# Design review: an antibody Fv against pyrroline-5-carboxylate reductase

The target is pyrroline-5-carboxylate reductase from Enterobacterales.

Target sequence, possibly a single domain: MKRIGILGVDAVTEELIRGLFQAVPDALVFLWPGNSERAQKLAREFPCWTMDNQQSVIDEADIIIISVANDALN

Starting heavy (HC) and light (LC) variable domains, each numbered sequentially: VH: QVQLVQSGAEVKKPGASVKVSCKGSGYTLDINNMHWVRQAPGQRLEWIGEIRHNINVTKYNQKFKGRVTLTVDISASTAYMELSSLRSEDTAVYYCARIPVNVDFAEQYIWGQGTLVTVSS VL: DVVMTQSPLSLPVTPGEPASISCRSSQSLRVIKTLDLLNWYLQKPGQSPQLLIYGASNRFSGVPDRFSGSGSGTDFTLKISRVEAEDVGVYYCMQTLQSPHTFGQGTKVEIK

This is the structural model for those sequences.
């Protein structure tokens, strides 16, 4: 529960991350891609770490959430 | 220049409550997330809790569960810590602080000057 | 709770000499391979704490380069390459990985 990976950082996953920290304040979140303004804002606000690639997120997280609203990822 | 300016020293009786304010200044200071830490005389620093106002979440050290309330008034650029049911062992200097989570905002990772709360009969 | 243990608790130094402070955590502070959530603070006499090092080894903006942090996992070290009179005070390590966030006992550095 504490180590969550997010593949795809968009408005949907941002709201999910915000809700996660409401429910599990001690969660650690690993994000990819990390280069967007949205990802950087989340990293400043929460214990979220932007990762260099997808595999780094997978390697660090116990649970992976993939954005299904992004057709490019599918 | 960014600063956190806390309210003045307080003397309280056991069983009373105290509310310490922490006013942020500097037009880039983000008051939404604030940590509170205390230091009893001769003791180590002790984390009290954190408020993340933007998502309406507070985290408390279980040692203080039920006695501490953290709030933020955005319009006043002020964070507050209220400690109830005071005991003599609550005598300490109380600090508000911006503590790094992940990414660097160097001028915003600062501590208030501290507020001495003395609890005596 | 994660217990933070500093040594030594008292460190008298001669100006110009090096100083080294150890901090050990009861649990690993590793988030990822390159980041441990361990901060170092200096509390000068009569002042609030000020950040020196974050993430075990990253010197905070404006902190003199005579301060350095090292270590990972459970063992961390703060070094001062040449102690100056203004460096006196109490040094604390702090873990920010788990709630409650916890501090070491402090290391009092003073001029002998």
């Amino acid at each position: 529960m504490k180590r969550i990976g997010i593949l795809g950082v968009d408005a949907v996953t941002e709201e999910l991350i915000r809700g996660l920290f409401q429910a599990v304040p001690d969660a650690l979140v690993f994000l990819w891609p990390g280069n967007s303004e949205r990802a950087q804002k989340l990293a400043r606000e929460f214990p979220c770490w932007t990762m260099d690639n997808q595999q780094s997120v997978i390697d660090e997280a116990d649970i992976i959430i993939i954005s299904v609203a992004n057709d490019a990822l599918n | 220049q960014v600063q956190l300016v806390q309210s003045g020293a307080e003397v309280k009786k056991p069983g009373a409550s105290v509310k310490v304010s922490c006013k942020g200044s500097g037009y880039t200071l983000d008051i939404n997330n604030m940590h509170w830490v205390r230091q009893a005389p001769g003791q180590r620093l002790e984390w009290i809790g954190e408020i993340r106002h933007n998502i309406n979440v507070t985290k408390y050290n279980q040692k203080f569960k039920g006695r501490v309330t953290l709030t933020v008034d955005i319009s006043a650029s002020t964070a507050y810590m209220e400690l109830s049911s005071l005991r003599s062992e609550d005598t300490a200097v109380y600090y508000c602080a911006r503590i790094p989570v992940n990414v660097d905002f160097a001028e915003q990772y600062i501590w208030g000057q501290g507020t001495l709360v003395t609890v005596s009969s | 709770d994660v217990v933070m243990t500093q040594s030594p608790l008292s460190l008298p130094v001669t100006p110009g000499e090096p100083a080294s402070i150890s901090c050990r955590s009861s649990q690993s502070l590793r988030v990822i391979k390159t980041l441990d959530l361990l901060n170092w603070y200096l509390q000068k006499p009569g002042q609030s704490p000020q950040l020196l090092i974050y993430g075990a080894s990253n010197r905070f903006s404006g902190v003199p380069d005579r301060f350095s942090g090292s270590g990972s996992g459970t063992d961390f070290t703060l070094k001062i390459s040449r102690v100056e009179a203004e460096d006196v005070g109490v040094y604390y390590c702090m873990q920010t990985l788990q709630s409650p966030h916890t501090f070491g006992q402090g290391t009092k550095v003073e001029i002998k």

Every structure and binding outcome here is a computed prediction, and nothing has been measured.

## Candidate 1: HC p.Val101Pro, LC p.Thr96Ile

HC Val101, in CDR-H3, rests against target Pro47, while LC Thr96, in CDR-L3, has no steady contact. The pair is predicted to stabilize the complex and becomes the baseline, the design that further mutations build on.

HC Pro101 touches target Phe46 as well as Pro47, and LC Ile96 stays off the target. Proline may suit this nonpolar patch, but neither mutation can be credited alone.

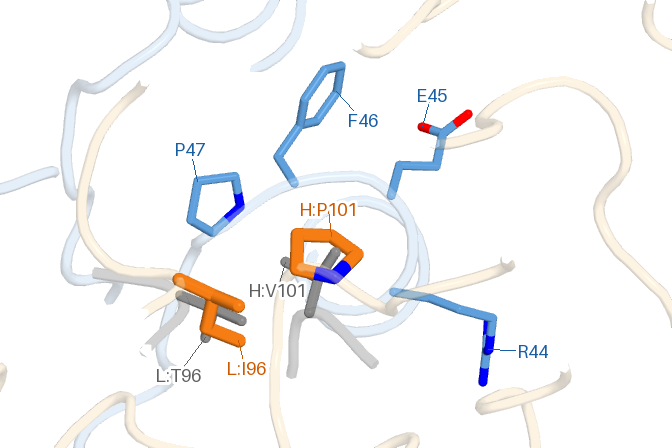
HC p.Val101Pro and LC p.Thr96Ile, with old side chains gray, new ones orange, and target residues, including Phe46 and Pro47, blue. Dashes in these pictures mark polar contacts in a single prediction; the discussion ignores those that don't recur across predictions.

## Candidate 2: HC p.Arg52Tyr, HC p.Glu107Asp, LC p.Leu29Val, LC p.Ile32Ser

HC Arg52 (CDR-H2) hydrogen-bonds to the backbone of target Pro25, and LC Ile32 (CDR-L1) contacts target Phe30 and Glu60. HC Glu107 and LC Leu29 lack steady contacts. The set is predicted to be beneficial, and all four mutations carry forward.

HC Tyr52 lies against target Phe46, and LC Ser32 keeps only target Glu60. HC Lys59 takes over the bond to target Pro25. LC Lys33 gains a salt bridge to target Asp59 and a backbone hydrogen bond to Glu60, while LC Ser99 loses its bond to target Asp26. Aromatic packing and the new polar contacts plausibly outweigh the losses.

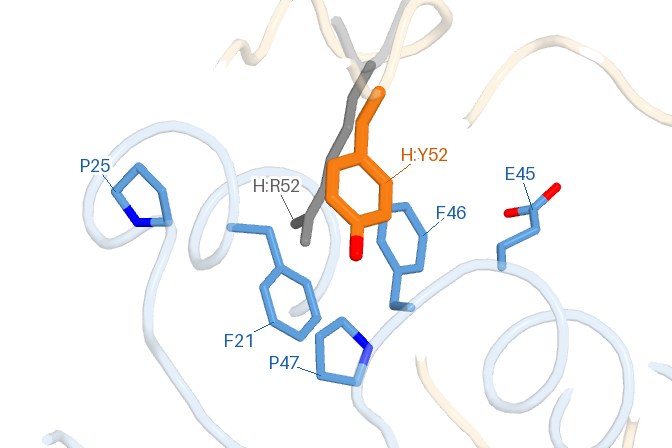
HC p.Arg52Tyr with target Phe21, Pro25 and Phe46.

## Candidate 3: HC p.Tyr52His, HC p.Val57Leu

In CDR-H2, HC Tyr52 meets target Phe46, and HC Val57 meets target Gln22 and Pro25. These mutations are predicted to destabilize the complex and are dropped.

HC His52 only grazes target Glu45, and HC Leu57 retains just target Pro25. HC Lys59 loses its salt bridge to target Asp26. A new bond from HC Asn33 to the target Glu45 backbone apparently cannot compensate.

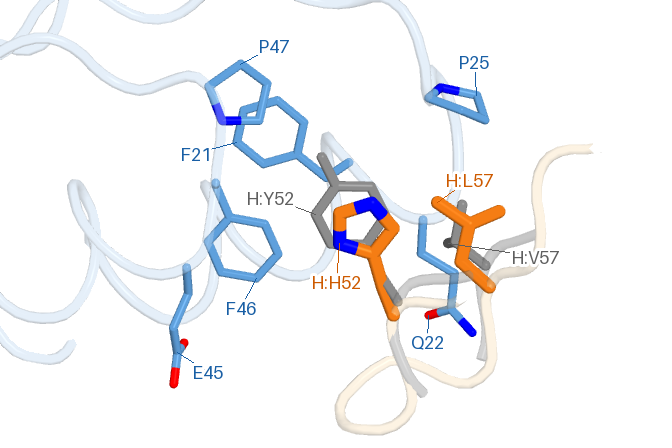
HC p.Tyr52His and p.Val57Leu with target Gln22, Pro25, Glu45 and Phe46.

## Candidate 4: HC p.Asp30Thr, HC p.Met34Ile, HC p.Pro101Val, LC p.Ser32Ile

HC Asp30 and Met34 (CDR-H1) make no steady contact. HC Pro101 touches target Pro47, and LC Ser32 touches target Glu60. The combination is predicted to be neutral, so the baseline stands.

HC Val101 reaches target Pro47 and Trp49, and LC Ile32 adds target Phe30 and Met51, but LC Lys33 loses its salt bridge. Gains and losses may cancel. In this combination, neither HC Pro101 nor LC Ser32 appears essential.

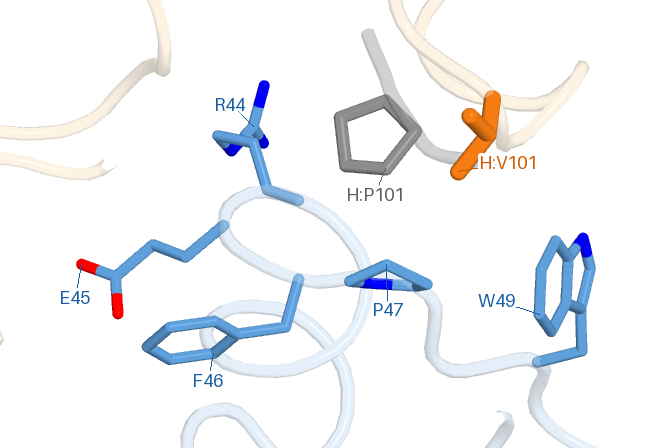
HC p.Pro101Val with target Pro47 and Trp49.

## Candidate 5: HC p.Asn54Glu, HC p.Asp107Thr

HC Asn54 (CDR-H2) brushes target Arg18, Glu45 and Phe46, while HC Asp107 (CDR-H3) has no lasting contact. The candidate is predicted to leave stability about unchanged and is not kept.

HC Glu54 forms a salt bridge with target Arg18 but also approaches the negative Glu45, so repulsion may offset attraction. HC Thr107 gains no contact.

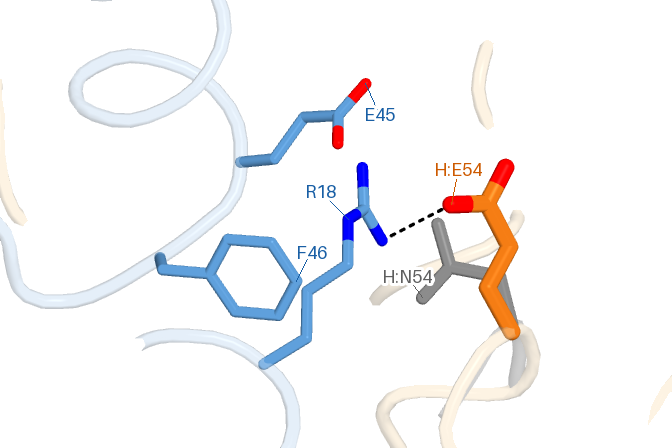
HC p.Asn54Glu with target Arg18, Glu45 and Phe46.

## Candidate 6: LC p.Val31Tyr, LC p.Lys33Tyr

In CDR-L1, LC Val31 sits against target Phe30 and Trp49 and makes a backbone hydrogen bond to Arg3. LC Lys33 engages target Asp59 and Glu60. The tyrosines are predicted to be strongly deleterious and are discarded.

No reliable binding arrangement emerges, so new contacts are unknown. A ring may be too large for the valine's space, and the charge facing target Asp59 is also gone.

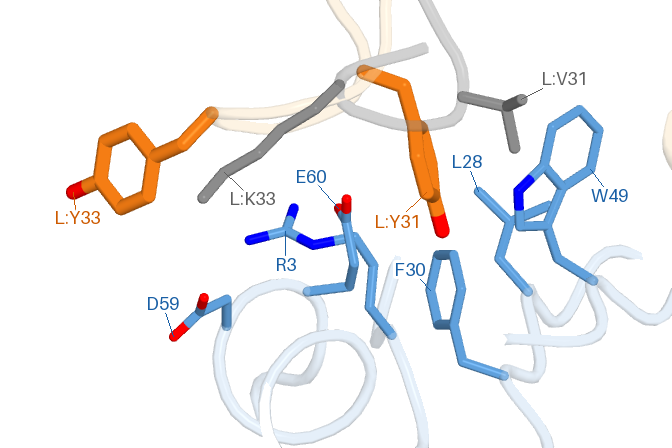
LC p.Val31Tyr and p.Lys33Tyr with target Phe30, Trp49, Asp59 and Glu60.

## Candidate 7: HC p.Ile55Phe, LC p.Leu35Tyr

HC Ile55 (CDR-H2) nestles among target Arg18, Phe21, Gln22 and Phe46, with a backbone hydrogen bond to Gln22. LC Leu35 (CDR-L1) leans on target Trp49. The pair is predicted to destabilize the complex, and the baseline holds.

HC Phe55 keeps the hydrogen bond but trades packing against target Gln22 for Glu45, and LC Tyr35 hardly reaches target Trp49. Although HC Tyr52 and Val57 gain target Phe21, flat rings may fit these sites less well than branched aliphatic side chains.

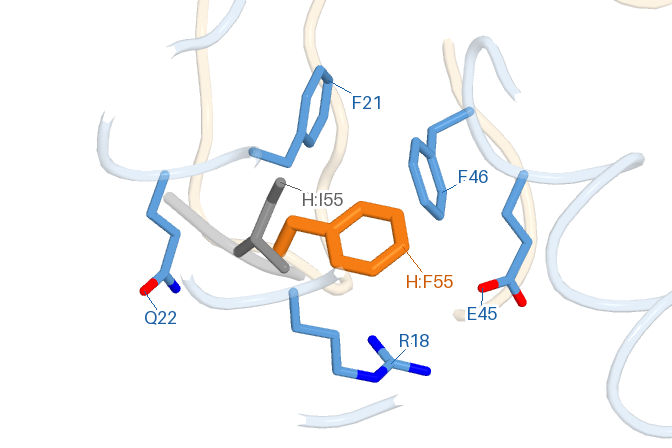
HC p.Ile55Phe with target Arg18, Phe21, Gln22 and Phe46.

## Candidate 8: HC p.Asn102Tyr, HC p.Phe105Gly

In CDR-H3, HC Asn102 hydrogen-bonds to the backbone of target Cys48 and touches Trp49, while HC Phe105 covers target Ala43 and Arg44. Replacing both is predicted to destabilize the complex severely, and neither mutation is kept.

The Fv cannot be placed with confidence. Tyrosine probably cannot reproduce asparagine's short-range bond, and glycine removes a packing surface while loosening the loop.

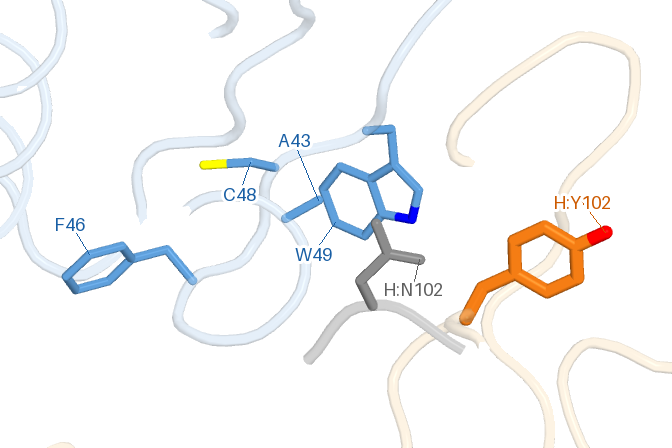
HC p.Asn102Tyr, overlaid on the baseline pose, with target Ala43, Cys48 and Trp49.

## Candidate 9: LC p.Leu35Gly, LC p.Leu97Phe

LC Leu35 contacts target Trp49, and LC Leu97 (CDR-L3) contacts target Met1 and Leu28. This candidate is predicted to be strongly deleterious and is set aside.

LC Gly35 makes no steady contact, and LC Phe97 keeps only target Met1. LC Lys33 loses its salt bridge, and LC Gln98 loses target Met1. Reduced hydrophobic coverage of the target's strands is a likely cause.

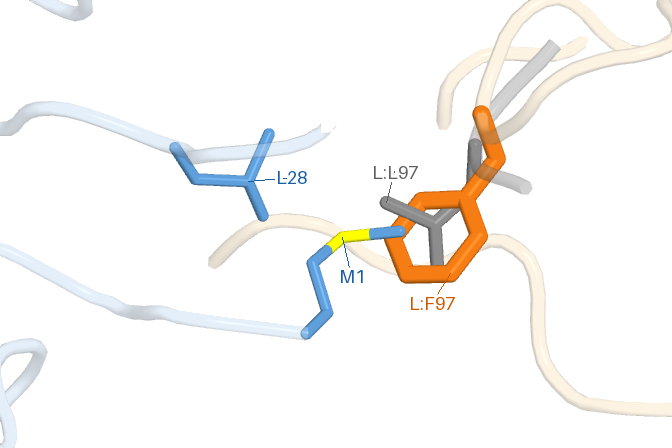
LC p.Leu97Phe with target Met1 and Leu28.

## Candidate 10: HC p.Pro101Lys, LC p.Val31Trp

HC Pro101 rests on target Pro47, and LC Val31 engages target Arg3, Phe30 and Trp49. Together the mutations are predicted to destabilize the complex greatly, leaving the baseline in place.

The model yields no trustworthy pose. Lysine may bring an unpaired charge onto a nonpolar patch, tryptophan may crowd the target's aromatic rings, or both.

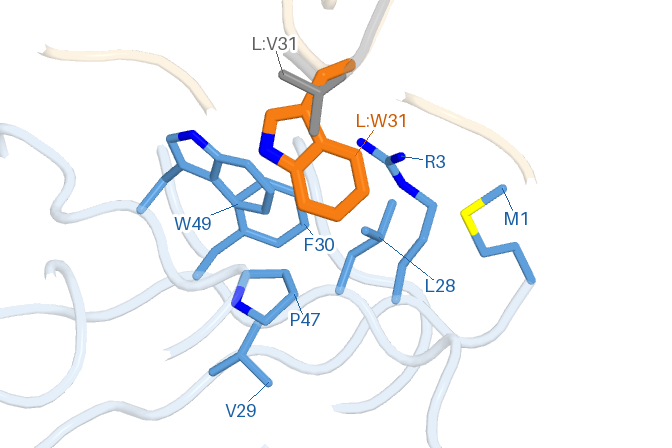
LC p.Val31Trp, overlaid on the baseline pose, with target Arg3, Leu28, Phe30 and Trp49.

## Candidate 11: HC p.Ile55Trp, LC p.Lys33Phe

HC Ile55 contacts target Arg18, Phe21, Gln22 and Phe46, while LC Lys33 pairs with target Asp59 and bonds to Glu60. The candidate is predicted to be deleterious and is dropped.

HC Trp55 adds target Leu42 and a hydrogen bond to Glu45, but no longer packs against Gln22. Neighboring HC residues gain contacts with target Arg18 and Phe21. LC Phe33 keeps the backbone bond without the salt bridge. The losses may outweigh these gains, though the contacts do not clearly explain the result.

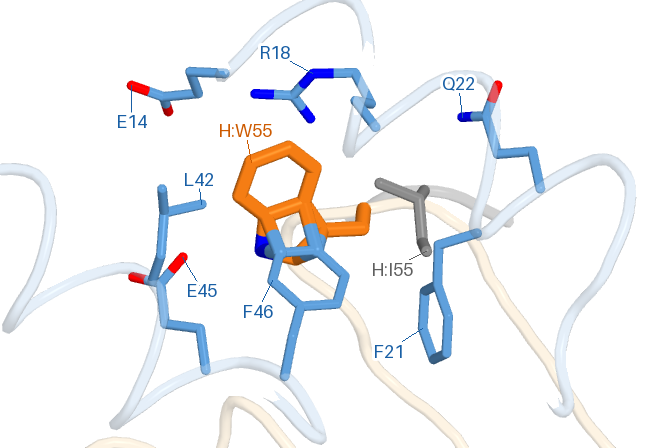
HC p.Ile55Trp with target Phe21, Gln22, Leu42 and Glu45.

## Candidate 12: HC p.Gln108Asp, HC p.Tyr109His

In CDR-H3, HC Gln108 only skims target Arg44, and HC Tyr109 has no steady contact. The pair is predicted to stabilize the complex and becomes the new baseline.

HC Asp108 forms a salt bridge with target Arg44, whereas HC His109 stays off the target. Charge pairing is the likeliest explanation, although the aspartate is not tested alone.

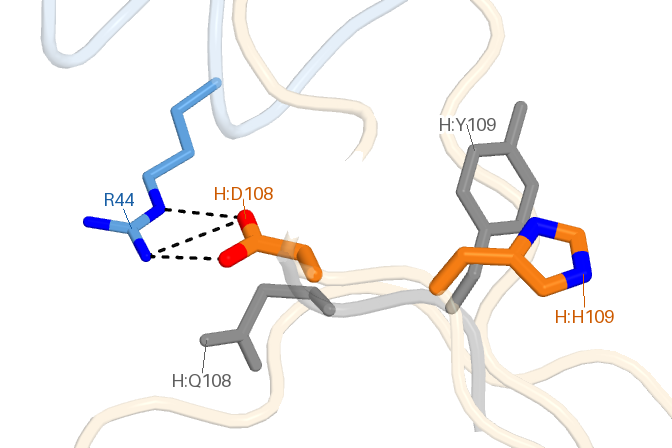
HC p.Gln108Asp and p.Tyr109His with target Arg44.

## Candidate 13: HC p.Asp30Lys, HC p.Asn54Phe

In this baseline, HC Asp30 grazes target Glu45, and HC Asn54 hydrogen-bonds to it. The mutations are predicted to be neutral and are not carried forward.

HC Lys30 and Phe54 both make only glancing contact with target Glu45. The lost hydrogen bond seems to matter little, and the lysine finds no salt bridge.

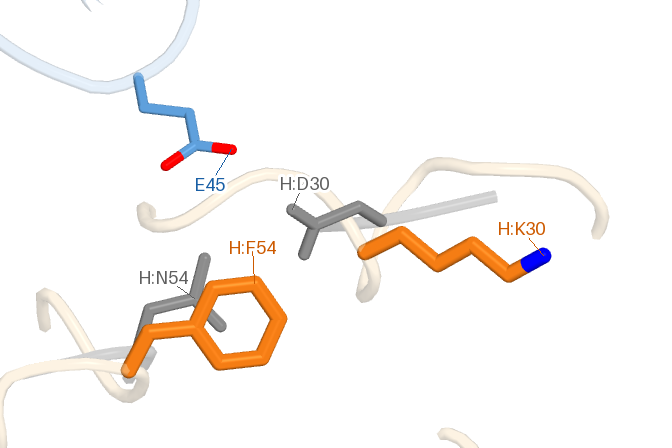
HC p.Asp30Lys and p.Asn54Phe with target Glu45.

## Candidate 14: HC p.Pro101Ala, HC p.Asp108Pro

HC Pro101 now lies against target Pro47 and Trp49, and HC Asp108 pairs with target Arg44. Changing both is predicted to be strongly deleterious, so the baseline remains.

HC Ala101 scarcely meets target Trp49, and HC Pro108 has no steady contact. Lost packing and the lost salt bridge may both contribute, and the new proline could distort CDR-H3.

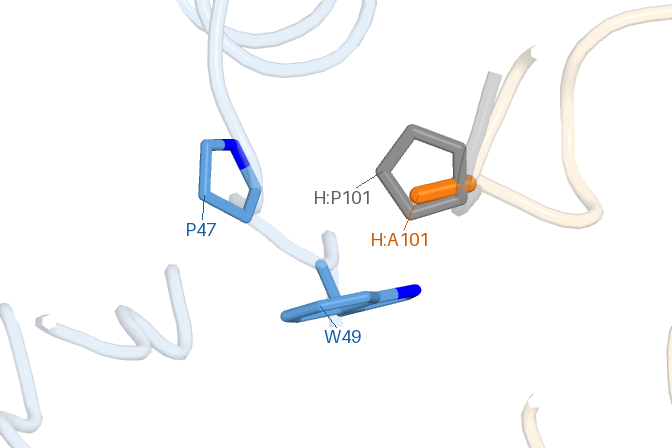
HC p.Pro101Ala with target Pro47 and Trp49.

## Candidate 15: HC p.Asn102Asp, LC p.Val31Tyr

HC Asn102 bonds to the target Cys48 backbone and touches Trp49. LC Val31 engages target Arg3, Leu28, Phe30 and Trp49. The candidate is predicted to destabilize the complex severely and is discarded.

No dependable pose is available. Aspartate lacks asparagine's side-chain hydrogen-bond donor, which may matter here. Every candidate with an aromatic residue at LC 31 loses its pose, which suggests crowding, though each carries a second mutation.

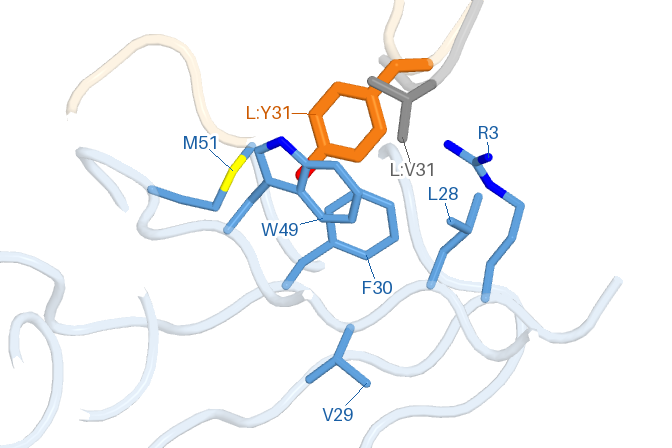
LC p.Val31Tyr with target Arg3, Leu28, Phe30 and Trp49.

## The resulting design

Candidate 12 is the best overall. It carries HC p.Arg52Tyr, p.Val101Pro, p.Glu107Asp, p.Gln108Asp and p.Tyr109His, plus LC p.Leu29Val, p.Ile32Ser and p.Thr96Ile. Together they are predicted to stabilize the complex greatly relative to the start, with a confidently modelled interface.

Final sequences: VH: QVQLVQSGAEVKKPGASVKVSCKGSGYTLDINNMHWVRQAPGQRLEWIGEIYHNINVTKYNQKFKGRVTLTVDISASTAYMELSSLRSEDTAVYYCARIPPNVDFADDHIWGQGTLVTVSS VL: DVVMTQSPLSLPVTPGEPASISCRSSQSVRVSKTLDLLNWYLQKPGQSPQLLIYGASNRFSGVPDRFSGSGSGTDFTLKISRVEAEDVGVYYCMQILQSPHTFGQGTKVEIK

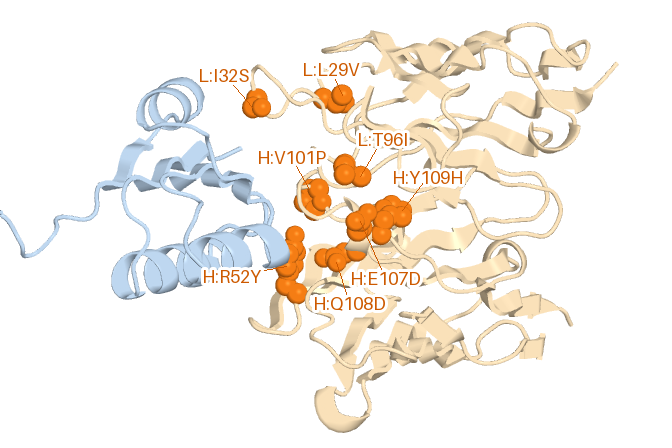
The whole final complex, with the target pale blue, the binder pale orange, and side chains that differ from the start as orange spheres.

## What this target wants from a binder

The predictions favor compact nonpolar side chains over target Leu28, Phe30, Pro47 and Trp49: valine at LC 31, leucines at LC 35, 97 and the unvaried 37, and proline or valine at HC 101. Beside them, HC Asn102 offers a small amide to the target Cys48 backbone.

Around the target's helices, they favor branched HC Ile55 and Val57, aromatic HC Tyr52 against target Phe46, and HC Phe105 over target Ala43 and Arg44. Complementary charges complete the interface: HC Asp108 with target Arg44, HC Lys59 with target Asp26, and LC Lys33 with target Asp59. HC 30, 54 and 107 appear tolerant.

The predictions disfavor aromatic residues at LC 31 and 33 or HC 55, glycine at packing positions, lysine or alanine at HC 101, proline at HC 108, and replacement of HC Asn102. Each warning rests on combined mutations, so individual contributions remain inferences.